Biochemist: The target is a universal stress protein from Arcanobacterium. The site mixes greasy side chains, charged groups and exposed backbone, so how does a nanobody cover the first without leaving the others short of polar partners?

Target: MTVLIPVRASDLECEAINFGIEYVQTHNEQLRVFLDFASMPQDFANLAEYIQEQIGNLTQKLADAGVDFRVDPVLNGEDLVEKIAAVVDPHGTDTVIVTLKSKTSQVKVQLGSQIQRILLDVPCSVLVRRPSVPDLSAK

Starting nanobody: EVKLVESGGGLVQPGGSLRLSCAASGSISGFILMGWYRQTPGKQRDLVADILSNGGANYGDSVKGRFTISRDNTKNTVYLQMNSLKPEDTAVYYCYGFSYTAPRYWGQGTQVTVSS

Predicted complex (target, then binder):
Amino acid sequence: MTVLIPVRASDLECEAINFGIEYVQTHNEQLRVFLDFASMPQDFANLAEYIQEQIGNLTQKLADAGVDFRVDPVLNGEDLVEKIAAVVDPHGTDTVIVTLKSKTSQVKVQLGSQIQRILLDVPCSVLVRRPSVPDLSAK
Amino acid sequence: EVKLVESGGGLVQPGGSLRLSCAASGSISGFILMGWYRQTPGKQRDLVADILSNGGANYGDSVKGRFTISRDNTKNTVYLQMNSLKPEDTAVYYCYGFSYTAPRYWGQGTQVTVSS
């Protein structure tokens, strides 16, 4: 039984990773993170060094948290949704966790095309999270 | 338990060639990235080359065009072909890698000496 989380390579401190860590610690499950580099600009300076750095940072963060984990990078020419779909057991209890993006108003959220593809094409349960509500003291 | 074991180092004359190998021992799910750093005494390790599971390779500026990295994913082994060796290539060469399920591993190092 595995909890699967897609994460942009630029966002290793996102709420989704922290939620996933706590979730698997409570349920004694494996956390499998798909680290998405596939949408990086073609002219991104020092892309190879950046890939190495982000993989190292994420694997270290997960090791330090003491969770049973696996990190799968999604590289140029690869498709995130297809890679997730290829590893889920359609007859099992795997769960994909996705986090919606806030719109400008912070109250409304967006359903991106990649999440739509996950909902339609990945044969497992999908837990859809809303992002944390910002501090309301700033009117 | 996973260990990285380097081989193929030694003494060679300037202009010569060497081929380094690094194999992972132990039961593992494979490596996302494998590569090489080198270190001279009193200095920090410098990137030589690394290679991703899809074959994407990266080289340090001082070795581009002279060194070639390759890997065999079925054996969890990385190779470094070093051609046109120079005295400044003299260093201890360390293998490194990231597995899918653990942070960065380092090998124990192998000495490469380029001297006439």

Structural biologist: Residues are numbered sequentially along each chain, not by an antibody scheme. Nothing here has been made or assayed; all structures and outcomes are computed. Initially, the binder's Ile32 and Phe98 share the target's helical Ile55, while its Tyr100 hydrogen-bonds, backbone to backbone, with the target's strand at Val71.

Biochemist: True or false: S53Y/G56R/T101R weakens predicted binding.

Structural biologist: False, it strengthens it, and this becomes the best design so far. In CDR2, Ser53 had no stable contact. Tyr53 lies against the target's Pro73, Leu75 and Glu78, hydrogen-bonding to Glu78, Lys83 and the Pro73 backbone. A ring with a hydroxyl plausibly suits that mixed patch, though the three mutations share the credit. Arg56 only grazes the target, and Arg101 keeps threonine's contact with the target's Arg70.

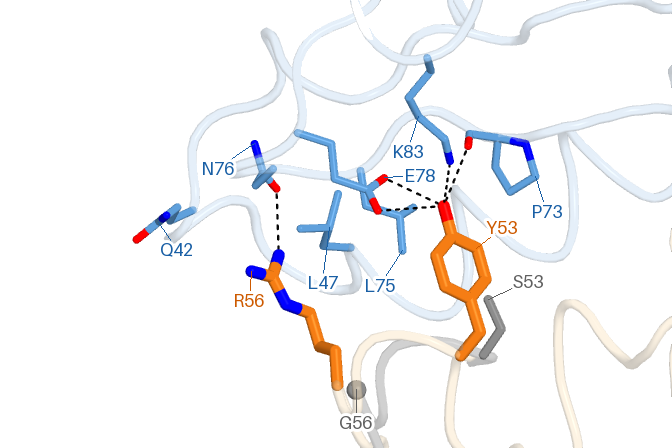
S53Y and G56R near the target's Leu47, Pro73, Leu75 and Glu78, with old side chains gray, new ones orange and target residues blue. Dashes in these pictures mark polar contacts in a single prediction; only those that persist from model to model count as bonds in the text.

Biochemist: Does N54F/R101W/R104S increase predicted binding, decrease it, or leave it unchanged?

Structural biologist: It decreases it sharply, leaving no reliable pose. Asn54 touched the target's Leu75, Arg101 its Arg70, and Arg104 nothing consistently. Two added rings and two lost charges make the cause hard to isolate.

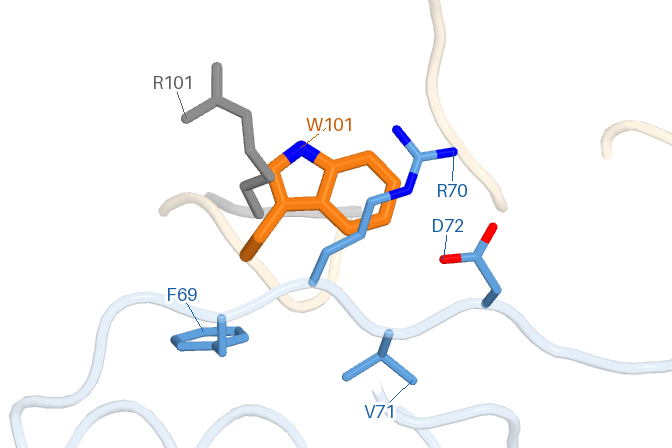
R101W laid onto the earlier pose, beside target residues Phe69 to Asp72.

Biochemist: Would I32F/Y100D be expected to bind more weakly or more strongly than the best design so far?

Structural biologist: Much more weakly, with no credible placement. Ile32, in CDR1, met the target's Ile55 and Pro73, where phenylalanine may be too bulky. Tyr100, in CDR3, covered the target's Arg70 and Asp72; aspartate removes the ring and could repel Asp72.

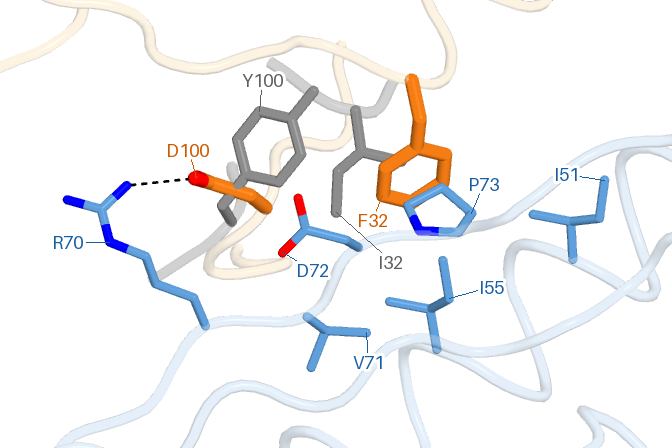
I32F and Y100D with the target's Ile55, Arg70, Asp72 and Pro73.

Biochemist: True or false: I32V/N58V lowers modelled affinity.

Structural biologist: True, greatly. The shorter Val32 keeps the target's Pro73 but loses Ile55, while Val58 touches its Ala48 just as asparagine did. A few contacts appear elsewhere, so the contacts hardly explain so large a drop.

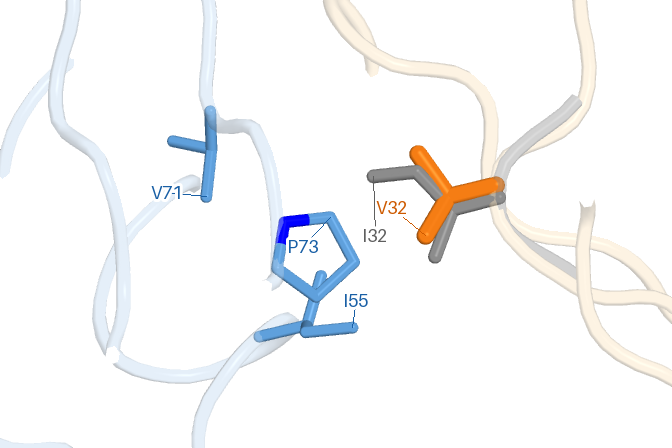
I32V beside the target's Ile55, Val71 and Pro73.

Biochemist: How would you classify the predicted effect of G30D/L33I/A57T/R104K?

Structural biologist: Increased binding, so all four carry forward. Leu33 touched the target's Gln52; Ile33 also reaches Ala48, as does the binder's Leu52 now. Branching nearer the backbone may fit this helix better, but that is not tested alone. Asp30 and Thr57 make no lasting contact, and Lys104 merely brushes the target's Gln52.

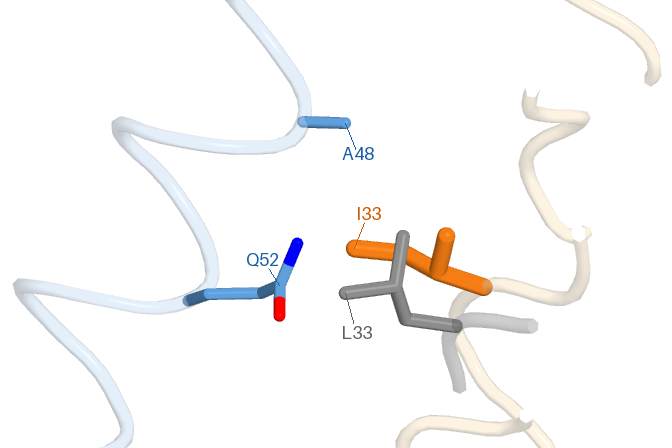
L33I with the target's Ala48 and Gln52.

Biochemist: Is L52M/Y53L/F98T/Y100L weaker or stronger than that design?

Structural biologist: Far weaker, by prediction, with no dependable pose. It alters Leu52, which rested on the target's Leu47 and Ala48, and removes three rings: Tyr53, Tyr100, and Phe98 from the target's Gln52 and Ile55. Smaller side chains probably cannot cover those surfaces.

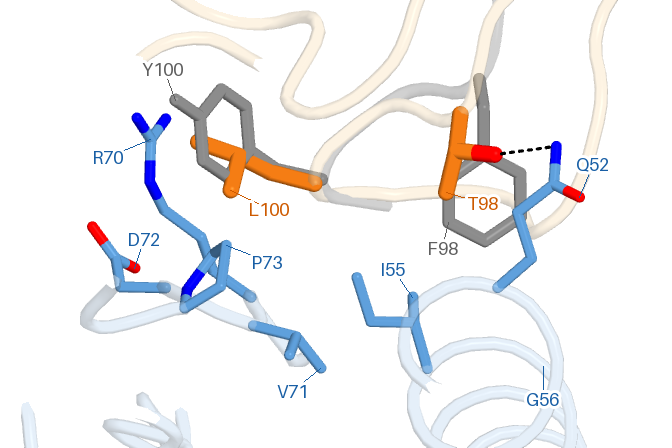
F98T and Y100L near the target's Gln52, Ile55 and Arg70 to Pro73.

Biochemist: True or false: Y53L/N58W/R101D is a weaker predicted binder.

Structural biologist: True, by a wide margin. Leu53 loses tyrosine's hydrogen bonds and only skims the target's Leu75. Trp58 loses asparagine's bond to the target's Ala45 backbone. In the best design so far, Arg101 forms a salt bridge with the target's Asp68 and bonds to its Phe69 backbone; Asp101 does neither, and its charge presumably disfavors Asp68. The binder's Tyr100 also loses its backbone pairing.

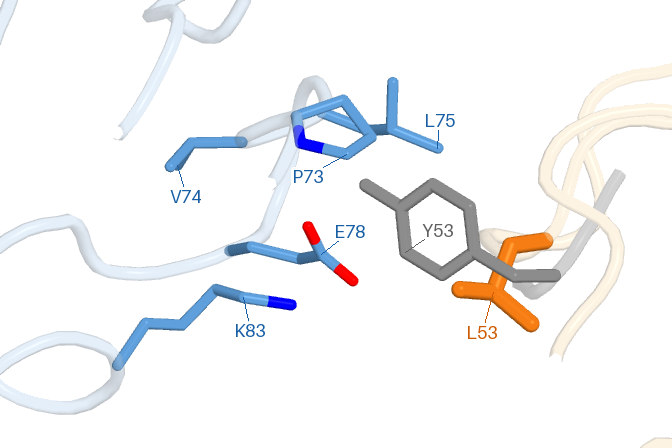
Y53L beside the target's Pro73, Leu75 and Glu78.

Biochemist: Does computed binding rise, fall or hold with D50E/Y96R/F98A/Y100K?

Structural biologist: It falls steeply, and no convincing complex emerges. Asp50 and Tyr96 were marginal contacts, so I suspect the lost rings: alanine cannot fill Phe98's place on the helix, and Lys100 would bring positive charge near the target's Arg70.

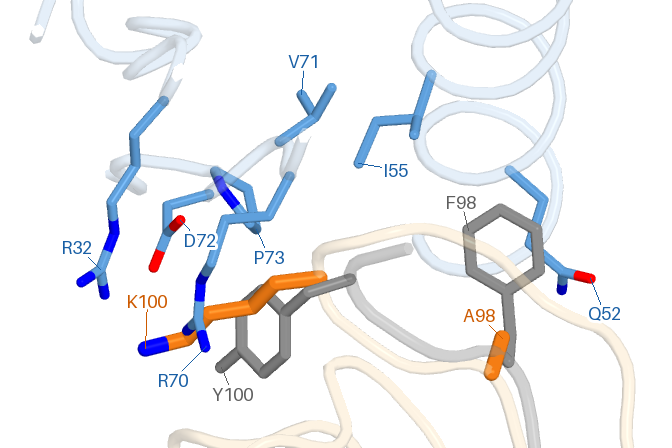
F98A and Y100K laid onto the earlier pose, near the target's Gln52, Ile55 and Arg70.

Biochemist: Would I32L/Y53F/N54H/R56P bind more weakly or more strongly in the model?

Structural biologist: Far more weakly, without a trustworthy pose. Phe53 lacks the hydroxyl for bonding to the target's Glu78. Proline cannot replace the bonds Arg56 now donates to the target's Gln42 and Phe44 backbone. Changing Ile32, on the target's Pro73, or the peripheral Asn54 may also contribute.

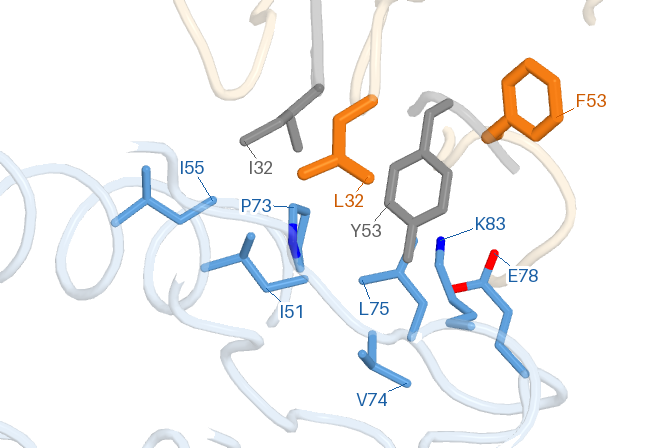
I32L and Y53F with the target's Ile55, Pro73, Leu75 and Glu78.

Biochemist: True or false: I33L/D50N/R56K/Y96L weakens predicted binding.

Structural biologist: True. Leu33 gives up the target's Ala48. Lys56 touches its Phe44 but loses arginine's backbone bonds and Leu47 contact, suggesting that charge alone is insufficient. Positions 50 and 96 remain glancing contacts.

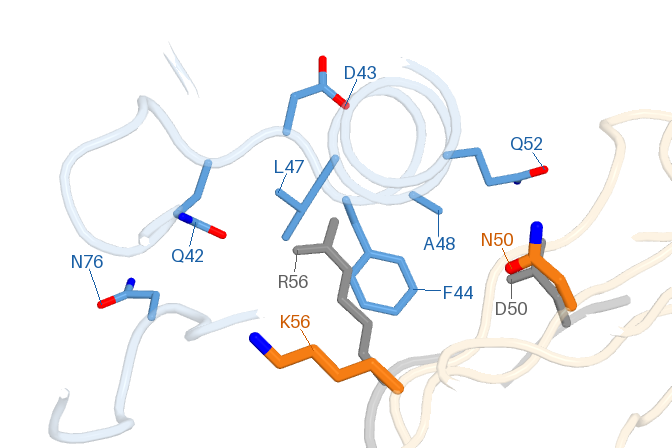
R56K and D50N near the target's Gln42, Phe44, Leu47 and Ala48.

Biochemist: Classify N54G/Y96F: is predicted binding increased, decreased or unchanged?

Structural biologist: Greatly decreased, with no reliable pose. Asn54 only grazed the target's Leu75 and Glu78, and Tyr96 its Gln52, so the contacts do not explain this. Glycine might loosen CDR2.

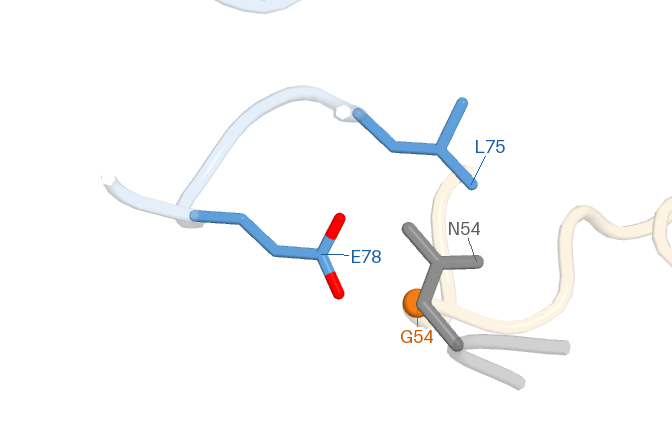
N54G beside the target's Leu75 and Glu78.

Biochemist: Would I32V/R101Q be weaker or stronger than the best design so far?

Structural biologist: Weaker, the prediction says. Val32 still meets the target's Pro73, and Gln101 its Arg70, but the bonds to Asp68 and Phe69 vanish. The lost salt bridge is a plausible cause, although the binder's Leu52 also leaves the target's Leu47.

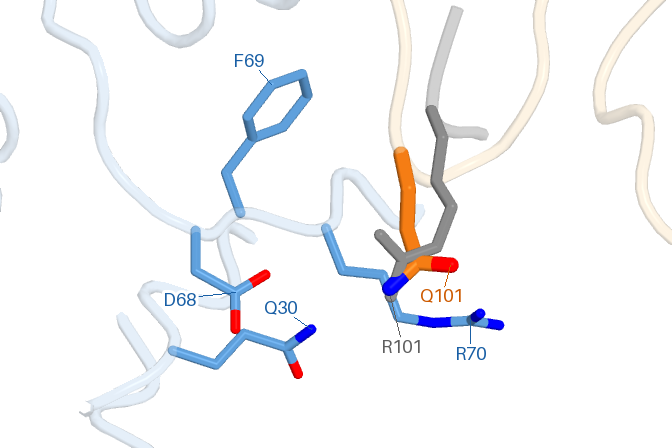
R101Q with the target's Asp68, Phe69 and Arg70.

Biochemist: True or false: R56P/F98R/R101L reduces computed affinity.

Structural biologist: True, severely, and the binder docks differently. Arg98 leaves the target's helix for a salt bridge with Glu78, Pro56 lands on its Thr59, and Leu101 on its Leu47. The new salt bridge apparently cannot repay the three lost anchors.

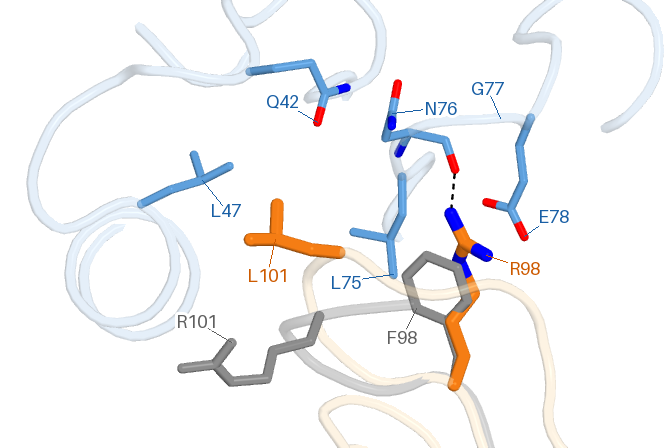
F98R and R101L, with the old binder laid onto the new pose, near the target's Leu47, Leu75 and Glu78.

Biochemist: Which way does L52V/R56I/Y96D move predicted binding, if at all?

Structural biologist: Down. Val52 keeps the target's Ala48 but trades Leu47 for Ile51, and Asp96 stays marginal. Ile56 still touches the target's Leu47, yet its side chain cannot hydrogen-bond, which again suggests arginine's polar tip matters.

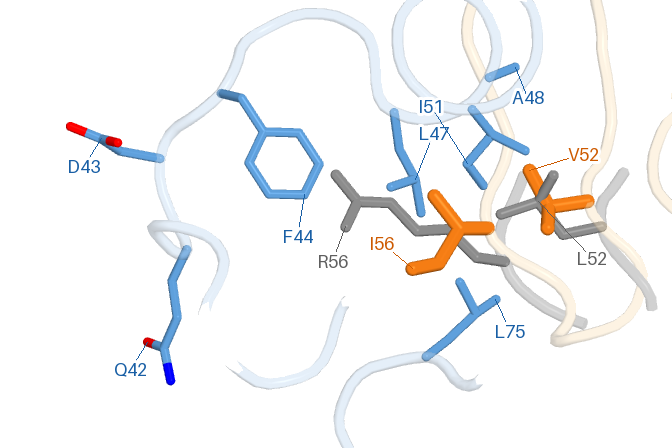
L52V and R56I among the target's Gln42, Phe44, Leu47, Ala48 and Ile51.

Biochemist: Is Y53S/N54V expected to bind more weakly or more strongly?

Structural biologist: More weakly. Val54 settles against the target's Leu75 and Glu78, but Ser53 loses tyrosine's hydrogen bonds and nearly all its packing. As in the mutant containing Leu53 that kept a pose, Tyr100 loses its backbone pairing, so Tyr53 may help position CDR3.

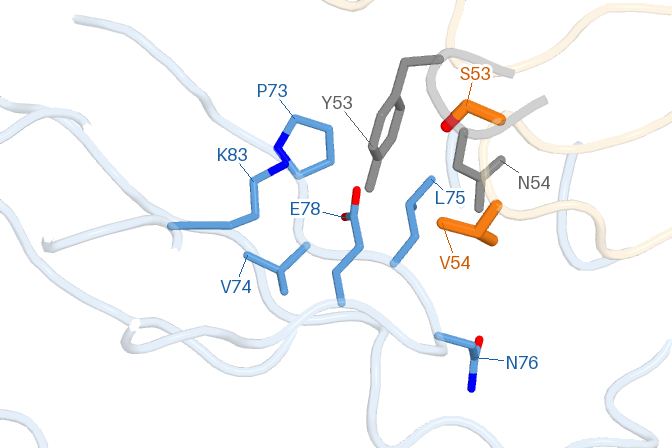
Y53S and N54V beside the target's Pro73, Leu75 and Glu78.

Biochemist: True or false: N58S/P103R weakens modelled binding.

Structural biologist: False, it strengthens it, and both mutations are kept. Ser58 gives up asparagine's bond to the target's Ala45 backbone, position 103 makes no persistent contact before or after, and Arg101 comes off the target's Arg70. The contacts leave the gain unexplained.

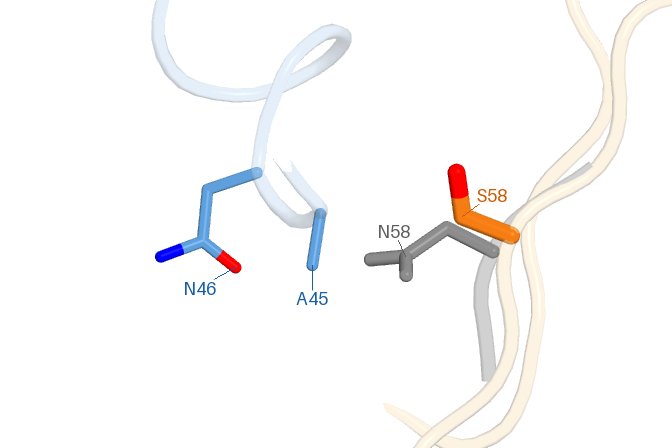
N58S beside the target's Ala45 and Asn46.

Biochemist: Which design is best overall?

Structural biologist: That one, carrying G30D/L33I/S53Y/G56R/A57T/N58S/T101R/P103R/R104K. It is predicted to bind far better than the start, with a confidently modelled interface.

Final nanobody: EVKLVESGGGLVQPGGSLRLSCAASGSISDFIIMGWYRQTPGKQRDLVADILYNGRTSYGDSVKGRFTISRDNTKNTVYLQMNSLKPEDTAVYYCYGFSYRARKYWGQGTQVTVSS

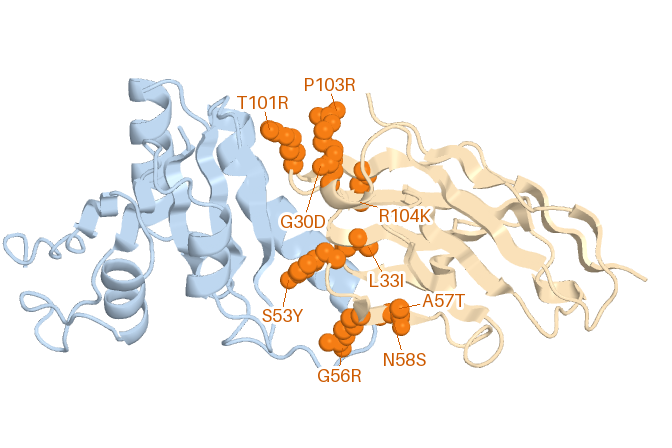
The final complex, target pale blue and binder pale orange, with side chains that differ from the start as orange spheres.

Biochemist: So what does this target want from a binder?

Structural biologist: The predictions favor hydrophobic side chains at the binder's Ile33, Leu52 and Phe98, covering the target's helix from Leu47 to Ile55, with Ile32 on its Pro73. They favor two tyrosines: Tyr53, packing and hydrogen-bonding around the target's Pro73 and Glu78, and Tyr100, lying along its strand and pairing with the Val71 backbone. Arginines suit the edges, Arg56 reaching the target's Gln42 backbone and Arg101 its Asp68.

Avoid stripping those rings, replacing those arginines, or putting an acid at 100 or 101. Even light contacts such as the binder's Asn54 and Tyr96 deserve caution. Every mutant combines mutations, so these single-position preferences remain inferences.